# Designing an antibody Fv against the ATP synthase epsilon chain

The target is the ATP synthase epsilon chain from Clostridiaceae.

Target sequence: MKEIILNIITPEKKFFSGTITKLITEDKEGSLGILPGHMSMVKSLLPHICTFKTKEEKEMKAFISSGILKVDKGSIDILCDSAEWPEDIDVNRAKKAQERAEERIKTMPEGTDIKRAELALKRALIRTKIRNI

Starting Fv, numbered sequentially along each chain: VH: QVQLQQSGAELMKPGASVKISCKATGYSITDGNMAWVKQRPGHGLEWIGEINAENGKTNYNEKFKGKATFTADTSSNTAYMQLSSLTSEDSAVYYCARAGFITGVMFYWGQGTTLTVSS VL: DIQMTQTTSSLSASLGDRVTISCRASQDVIYGLNWYQQKPDGTVKLLIYYADNLYSGVPSRFSGSGSGTDYSLTISNLEQEDIATYFCQQIYSYPLTFGGGTKLEIK

The two are predicted to dock like this:
């Protein structure tokens, strides 16, 4: 297969739908490259920068939050909590979120959900860096 | 105030096994991974691996599979690393460190445990 | 495995100097790089995480920079307490790996 369908879906909308030739995403183990003809799989995703190339040879990147990647029969579905284009990210808000998350991890006030705090930190770190990649 | 207190220095003979402890205070060891790091003079730092004390999952550097075994006791808030079949190459300072589940950042380190293996 | 290289193994500088320590990754680590300080007594502390984020409580004379495969730690206005060995670490993929370290001595 020369092409594959990418759908990036959030609870609020279909963030992207289109034909691509290459997807670069990532899980806990590192970078994942998905090309047409890739075997079927399901992976859990952590917050990352997702890069893909359309069939028109346009290279695109987006922030993808936690989610699930499903590759099956000529399609890629990413189901995630949020997705953002680099130009739509408020970097100052992301820096403040980073500071709050770091403080929670350092001090661990009563009732701290450490995994949620670490996910918030990871999201903020990726958001502040995406325009520099 | 987070602290990781490691067991004291060990002097061991080749072929023996040793168990190094890492007791946490100021947080629960289920609130992060416990990483283990080896430091030999001239070899820098080597990541041995980590344990998730919440579910017992381990991730070992392939170089240390069969050498190191991680366990954790949540009731005593203590993580352990056992080194087996000791050789002189195992002589080093060993650190435990609290690593983030998601970020992998080693936010806090123990004081180190010196292991000397000599015949 | 991602190899981390600190080509300078030791460095001498004077109090008040500005020092830059380099770290190179064998592949792009996408800002997944930390800096740790190891004092002569063996105490290890986090300085910088994700390339340029100063951990709270670390003096502002420490800063990190870089992208891709090339990263740096800068110490401005060196102080006596900065005598230490500095390690970079990538956290982008397993196994996690460290640079060989740069030992800083003050003249």
């Amino acid at each position: 297969m020369k092409e594959i369908i990418l759908n990036i879906i959030t609870p609020e909308k279909k963030f992207f739908s289109g034909t691509i030739t290459k997807l670069i995403t990532e899980d806990k183990e590192g970078s994942l490259g998905i090309l047409p003809g890739h075997m079927s799989m399901v992976k859990s995703l952590l917050p990352h920068i997702c890069t893909f190339k359309t069939k028109e040879e346009k290279e695109m990147k987006a922030f993808i939050s936690s989610g699930i990647l499903k590759v099956d029969k000529g399609s890629i579905d990413i189901l995630c909590d949020s997705a953002e284009w680099p130009e739509d990210i408020d970097v100052n808000r992301a820096k403040k979120a980073q500071e709050r998350a770091e403080e929670r991890i350092k001090t661990m006030p009563e009732g701290t959900d450490i995994k949620r705090a670490e996910l918030a930190l990871k999201r903020a770190l990726i958001r502040t860096k995406i325009r520099n990649i | 105030q987070v602290q990781l207190q490691q067991s004291g220095a060990e002097l061991m003979k080749p072929g023996a096994s040793v168990k190094i402890s890492c007791k946490a205070t100021g947080y629960s060891i289920t609130d992060g991974n416990m990483a283990w790091v080896k430091q030999r003079p001239g070899h820098g730092l080597e990541w041995i691996g980590e344990i998730n004390a919440e579910n017992g999952k381990t991730n070992y550097n392939e170089k240390f599979k069969g050498k190191a075994t991680f366990t954790a006791d949540t009731s005593s808030n203590t993580a352990y690393m056992q080194l087996s079949s000791l050789t002189s190459e195992d002589s080093a300072v060993y650190y435990c460190a609290r690593a983030g589940f998601i970020t992998g950042v080693m936010f806090y380190w123990g004081q180190g445990t010196t292991l000397t293996v000599s015949s | 495995d991602i190899q981390m290289t600190q080509t300078t193994s030791s460095l001498s500088a004077s109090l008040g100097d500005r020092v830059t320590i380099s770290c190179r990754a064998s592949q792009d680590v996408i800002y997944g790089l930390n800096w740790y300080q190891q004092k002569p007594d063996g105490t290890v502390k986090l300085l910088i995480y994700y390339a340029d984020n100063l951990y709270s409580g670390v003096p502002s004379r420490f800063s990190g920079s870089g992208s891709g495969t090339d990263y740096s730690l800068t110490i401005s206005n060196l102080e006596q307490e900065d005598i230490a060995t500095y390690f970079c670490q990538q956290i982008y993929s397993y196994p996690l790996t460290f640079g060989g370290g740069t030992k800083l001595e003050i003249k």

All structures and effects here come from comparing computed models of the complex, and none is measured.

## Design 1: heavy-chain G32H, light-chain N53V

Heavy-chain G32 has no consistent contact with the target, while light-chain N53 hydrogen-bonds to target Q98. Changing both is predicted to be very damaging relative to the starting Fv, which remains the reference. The complex cannot be modelled reliably, so there are no new contacts to interpret. Histidine may not fit where glycine sat, or the Q98 bond may matter, but this pair cannot separate those possibilities.

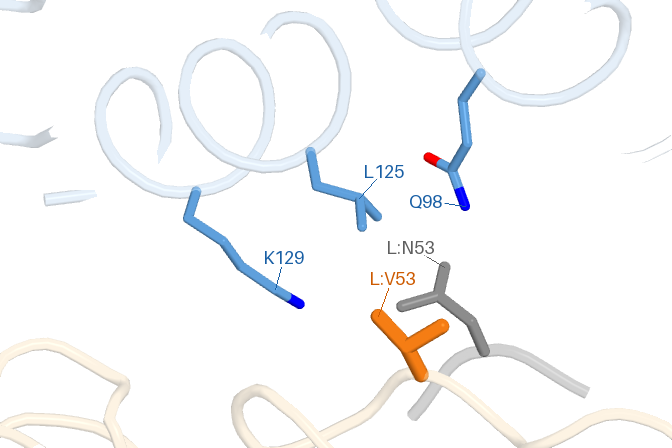
Light-chain N53V with target Q98, L125 and K129, showing the old side chain in gray, the new one in orange and target residues in blue. The close-ups each come from a single predicted structure, whose polar contacts are dashed; only those that persist from model to model count as bonds in the text.

## Design 2: heavy-chain F101H, light-chain Y55F

Heavy-chain F101 rests against target I114 and K115, and its backbone hydrogen-bonds to target E118. Light-chain Y55 lies against target E102 and K106. Predicted affinity is lower with these changes, and they are dropped. H101 keeps the K115 and E118 contacts but loses I114, while F55 retains only E102. Histidine is probably a poorer partner for a nonpolar isoleucine, though either change could be responsible.

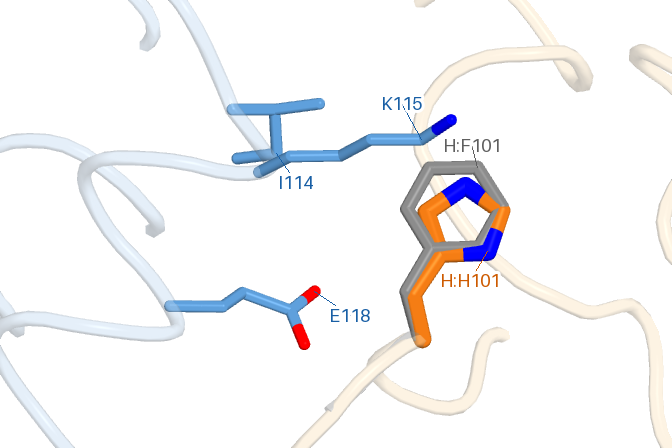
Heavy-chain F101H with target I114, K115 and E118.

## Design 3: heavy-chain T103L

T103, in CDR-H3, touches target L121 and makes a backbone hydrogen bond to target E118. Leucine is predicted to be tolerated, with no real gain, so the reference stands. L103 spreads across target L121, K122 and L125, but the backbone bond disappears, as does a bond from light-chain S56 to target E102. The added nonpolar contact may simply offset those losses.

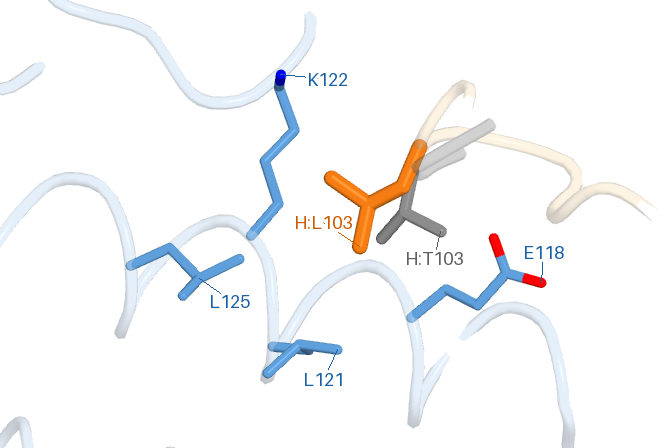
Heavy-chain T103L with target E118, L121, K122 and L125.

## Design 4: heavy-chain G104K

G104, the next residue in CDR-H3, makes no lasting contact with the target. The lysine version outperforms the reference in silico and replaces it. K104 hydrogen-bonds to the backbone of target K28, so a long side chain appears to reach a loop that glycine could not. Heavy-chain I102 also picks up target K115, and heavy-chain T103 adds a bond to target E118. Light-chain contacts shift as well, including the loss of the bond from Y50 to target K122.

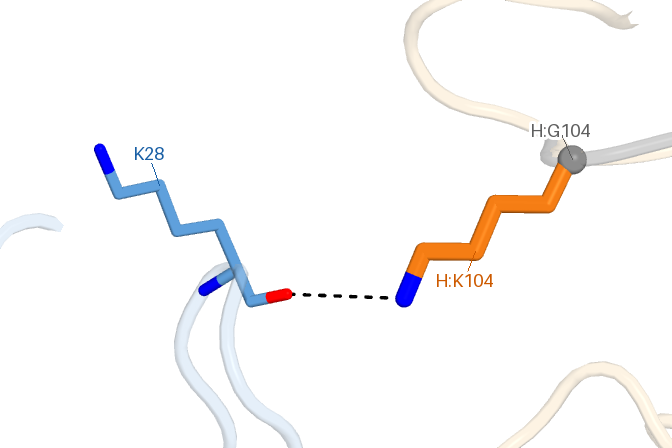
Heavy-chain G104K with target K28.

## Design 5: heavy-chain R98K, light-chain S56N

Heavy-chain R98 only grazes target I105, M108 and I114. Light-chain S56 hydrogen-bonds to target K106 and, through its backbone, to target E102. The pair is expected to hurt and is not kept. K98 just brushes I105, and N56 sits loosely near target E102, E103 and K106 without the serine's bonds. Losing those bonds is a plausible cause, although the arginine may also support CDR-H3.

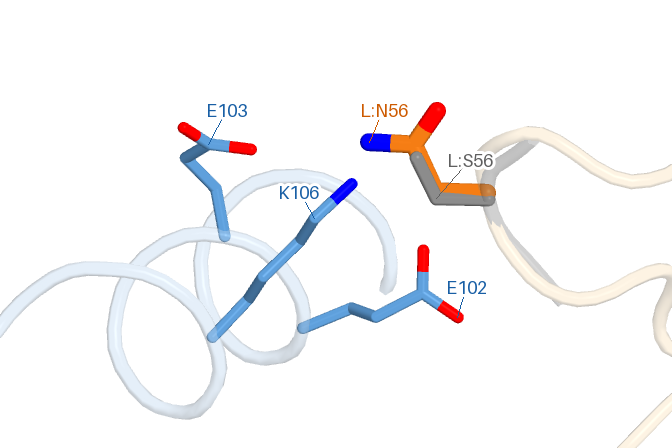
Light-chain S56N with target E102, E103 and K106.

## Design 6: light-chain Y31F and Y92L

Y31, in CDR-L1, lies against target K129 and I133. Y92, in CDR-L3, touches and hydrogen-bonds to target S31. This design is far superior by the score and becomes the reference.

F31 keeps the tyrosine's contacts, and L92 still touches S31 without bonding to it. The new bonds come from neighbors: light-chain S93 reaches the backbone of target S31, and light-chain Y94 pairs backbone to backbone with target E29. A smaller residue at 92 may let CDR-L3 settle closer, though F31 could share the credit.

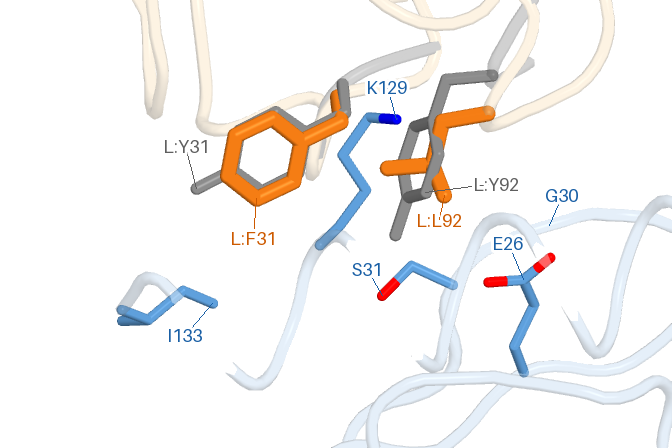
Light-chain Y92L and Y31F with target E26, G30, S31, K129 and I133.

## Design 7: heavy-chain G100N and T103L

G100 makes only glancing contact with target E118. T103 now touches target E118 and L121 and bonds to E118 through both backbone and side chain. Together the changes are predicted to be advantageous, and both enter the reference.

N100 rests against E118, while L103 keeps the backbone bond and covers target E118, L121 and K122. The loop seems to fit this helix more snugly. T103L alone was neutral in design 3, which points toward N100 or the combination, but the surrounding sequence has changed since then.

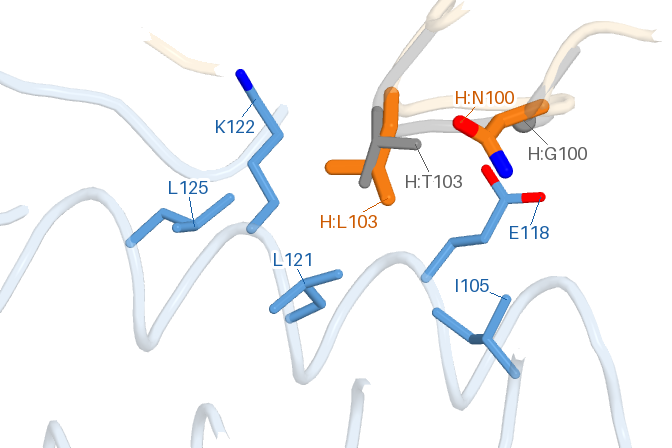
Heavy-chain T103L and G100N with target I105, E118, L121, K122 and L125.

## Design 8: heavy-chain I102L, light-chain L92F

Heavy-chain I102 nestles among target L46, K115, E118 and L119, with a backbone bond to E118. Light-chain L92 touches target S31. Predicted affinity is much lower, so neither change stays. L102 loses L46 and K115, suggesting that the branching of isoleucine matters here. F92 adds contact with target E26, but light-chain S93 loses its bond to the S31 backbone. Either disturbance could account for the drop.

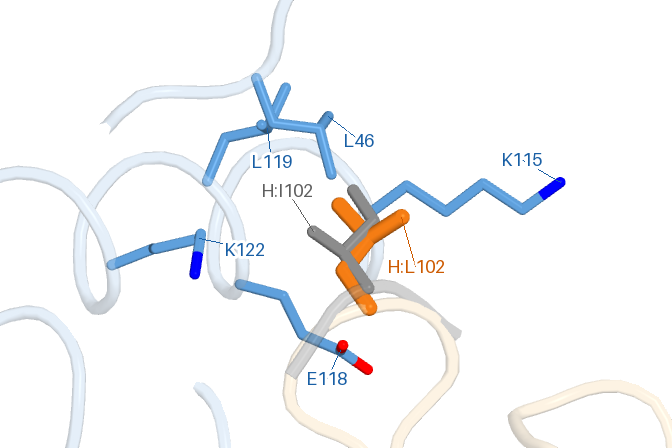
Heavy-chain I102L with target L46, K115, E118, L119 and K122.

## Design 9: light-chain N53V

N53, in CDR-L2, still hydrogen-bonds to target Q98. Valine on its own leaves predicted affinity about the same, and the reference is unchanged. V53 merely skims target Q98, E102, L125 and K129, so the bond looks dispensable. That makes heavy-chain G32H the likelier cause of the result in design 1, although the reference was different then.

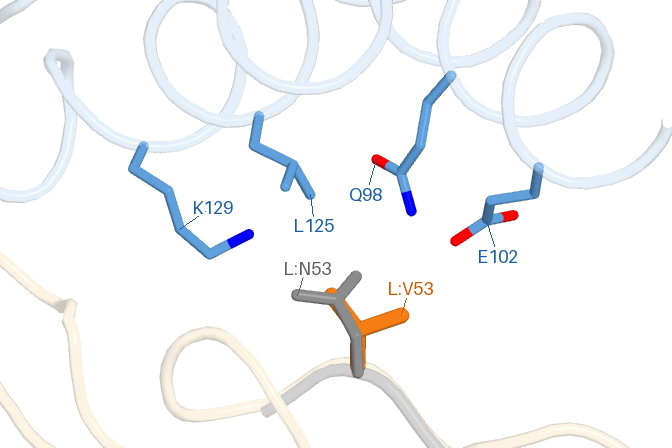
Light-chain N53V with target Q98, E102, L125 and K129.

## Design 10: heavy-chain L103D, light-chain D52E

Heavy-chain L103 covers target E118, L121 and K122 and bonds to E118 through its backbone. Light-chain D52 forms a salt bridge with target K129. The design underperforms badly in silico and is discarded. E52 preserves the salt bridge, whereas D103 gives up the leucine's contacts and puts a negative charge beside E118. Repulsion and lost nonpolar contact at 103 are the likeliest explanation, though neither change is isolated.

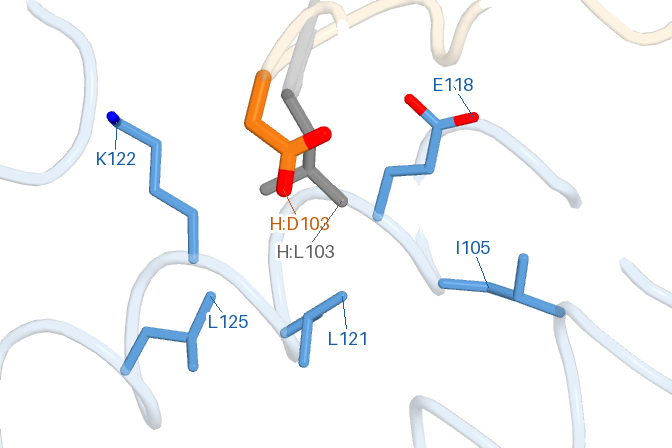
Heavy-chain L103D with target I105, E118, L121, K122 and L125.

## Design 11: heavy-chain L103K

Lysine replaces the same leucine, which sits against target E118, L121 and K122. This is expected to hurt substantially, and L103 stays. K103 touches only L121, forming no salt bridge with E118 and losing the backbone bond. New hydrogen bonds elsewhere evidently do not compensate. With threonine and leucine both workable, this partly nonpolar site seems to want an uncharged side chain.

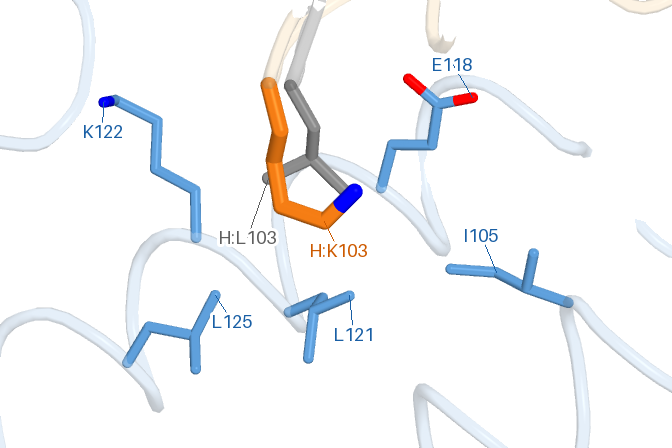
Heavy-chain L103K with target I105, E118, L121, K122 and L125.

## Design 12: light-chain Y49G and Y50D

Framework residue Y49 hydrogen-bonds to target E102. Y50, in CDR-L2, bonds to target K122 and leans on target L125. Replacing both is predicted to be severely damaging, and the tyrosines are retained. G49 has no stable contact, while D50 still touches L125 and gains a backbone bond to target K129. Removing adjacent rings probably leaves this helical surface poorly covered, but their separate contributions are unknown.

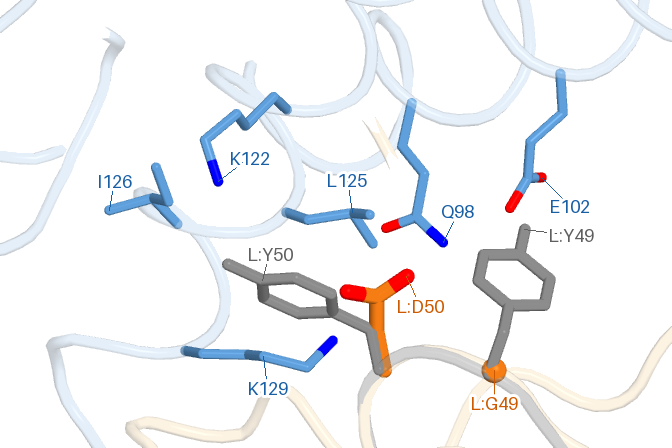
Light-chain Y50D and Y49G with target Q98, E102, K122, L125, I126 and K129.

## Design 13: light-chain L92V and S93G

L92 touches target S31, and S93 hydrogen-bonds to that residue's backbone. The result is inferior by the score, so the reference holds. V92 makes its own backbone bond with S31, but G93 only brushes target E29, and light-chain Y94 loses its backbone pairing with E29. Glycine may loosen the loop, or valine may shift its position.

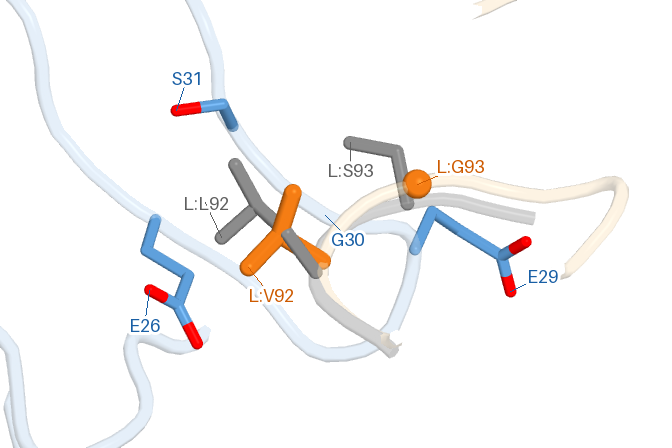
Light-chain L92V and S93G with target E26, E29, G30 and S31.

## Design 14: heavy-chain E54W, light-chain I30N

Heavy-chain E54 forms a salt bridge with target K115, and light-chain I30 touches target I49. The changes are predicted to be tolerated without benefit and are not carried forward. W54 finds no regular partner, while N30 keeps the I49 contact and light-chain F31 joins it. The salt bridge may be worth little, as exposed ones often are, or the added contact may mask its loss.

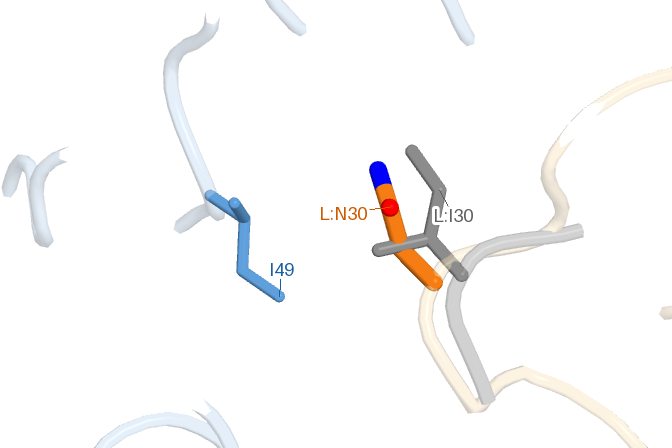
Light-chain I30N with target I49.

## Design 15: heavy-chain D31N, light-chain Y50F

Heavy-chain D31 lies against target I114. Light-chain Y50 touches target L125 and bonds to target K122. This design performs on a par with the reference in silico and does not replace it. N31 only grazes target M108, while F50 trades the hydrogen bond for wider contact with target L125, I126 and K129. The ring at 50 probably matters more than its hydroxyl.

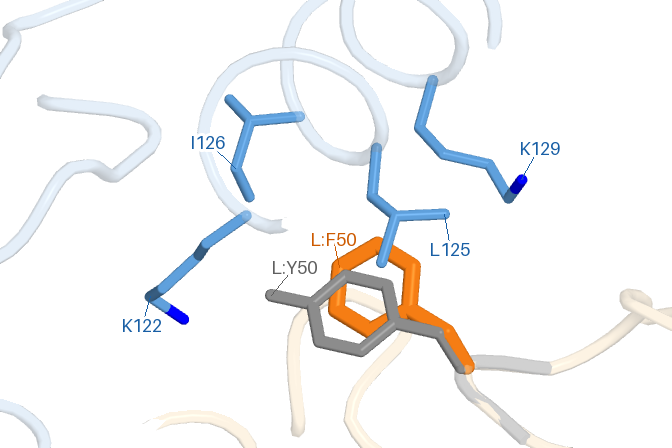
Light-chain Y50F with target K122, L125, I126 and K129.

## Design 16: light-chain L92Y

L92, which touches target S31, reverts to the starting tyrosine. Predicted affinity is lower, and leucine stays. Y92 contacts target E26 and S31, but the bonds from light-chain S93 to target S31 and light-chain Y50 to target K122 vanish. Phenylalanine in design 8 came with the same losses, suggesting that a ring here displaces its neighbors. This supports giving Y92L at least part of the credit for design 6.

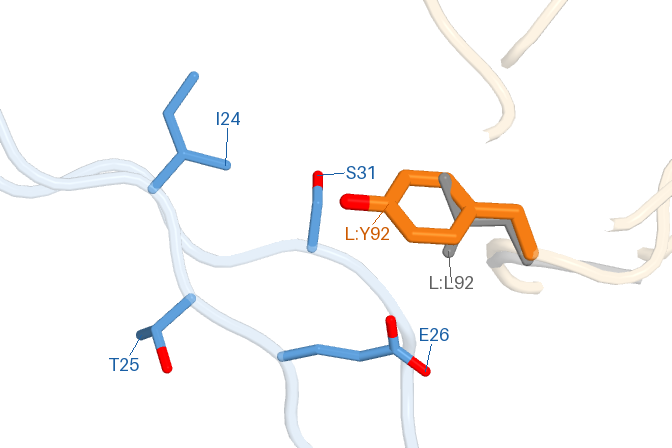
Light-chain L92Y with target I24, T25, E26 and S31.

## The overall best design

Design 7 is the best, with a confidently modelled interface and much higher predicted affinity than the starting Fv. It carries heavy-chain G100N, T103L and G104K, plus light-chain Y31F and Y92L.

Final sequence: VH: QVQLQQSGAELMKPGASVKISCKATGYSITDGNMAWVKQRPGHGLEWIGEINAENGKTNYNEKFKGKATFTADTSSNTAYMQLSSLTSEDSAVYYCARANFILKVMFYWGQGTTLTVSS VL: DIQMTQTTSSLSASLGDRVTISCRASQDVIFGLNWYQQKPDGTVKLLIYYADNLYSGVPSRFSGSGSGTDYSLTISNLEQEDIATYFCQQILSYPLTFGGGTKLEIK

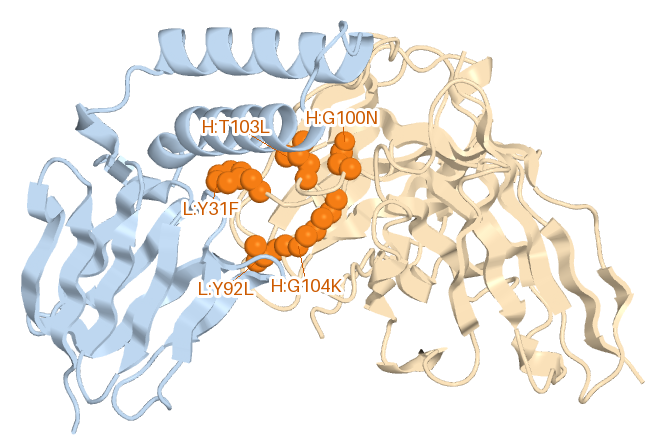
The whole final complex, with the target in pale blue, the binder in pale orange and the side chains that differ from the start as orange spheres.

## What this target wants from a binder

The predictions favor a CDR-H3 that fits closely along the target helix from I114 to K122, with backbone hydrogen bonds to E118. On the heavy chain, that means nonpolar F101 and I102, an uncharged residue at 103 (leucine, alongside N100), and a long K104 reaching the backbone of target K28.

On the light chain, they favor Y49 near target E102, an aromatic ring at 50 against target L125, F31 against target K129 and I133, and a small polar S56 beside target K106. Leucine at light-chain 92 suits the target's E29 to S31 stretch, apparently leaving light-chain S93 and Y94 free to bond to its backbone. The Q98 bond from light-chain N53 and the salt bridge from heavy-chain E54 look less important.

The models argue against a charge at heavy-chain 103, an aromatic ring at light-chain 92, and removing both rings at light-chain 49 and 50. Bulk at heavy-chain 32 and glycine at light-chain 93 are also suspect, though each was tried only alongside another change.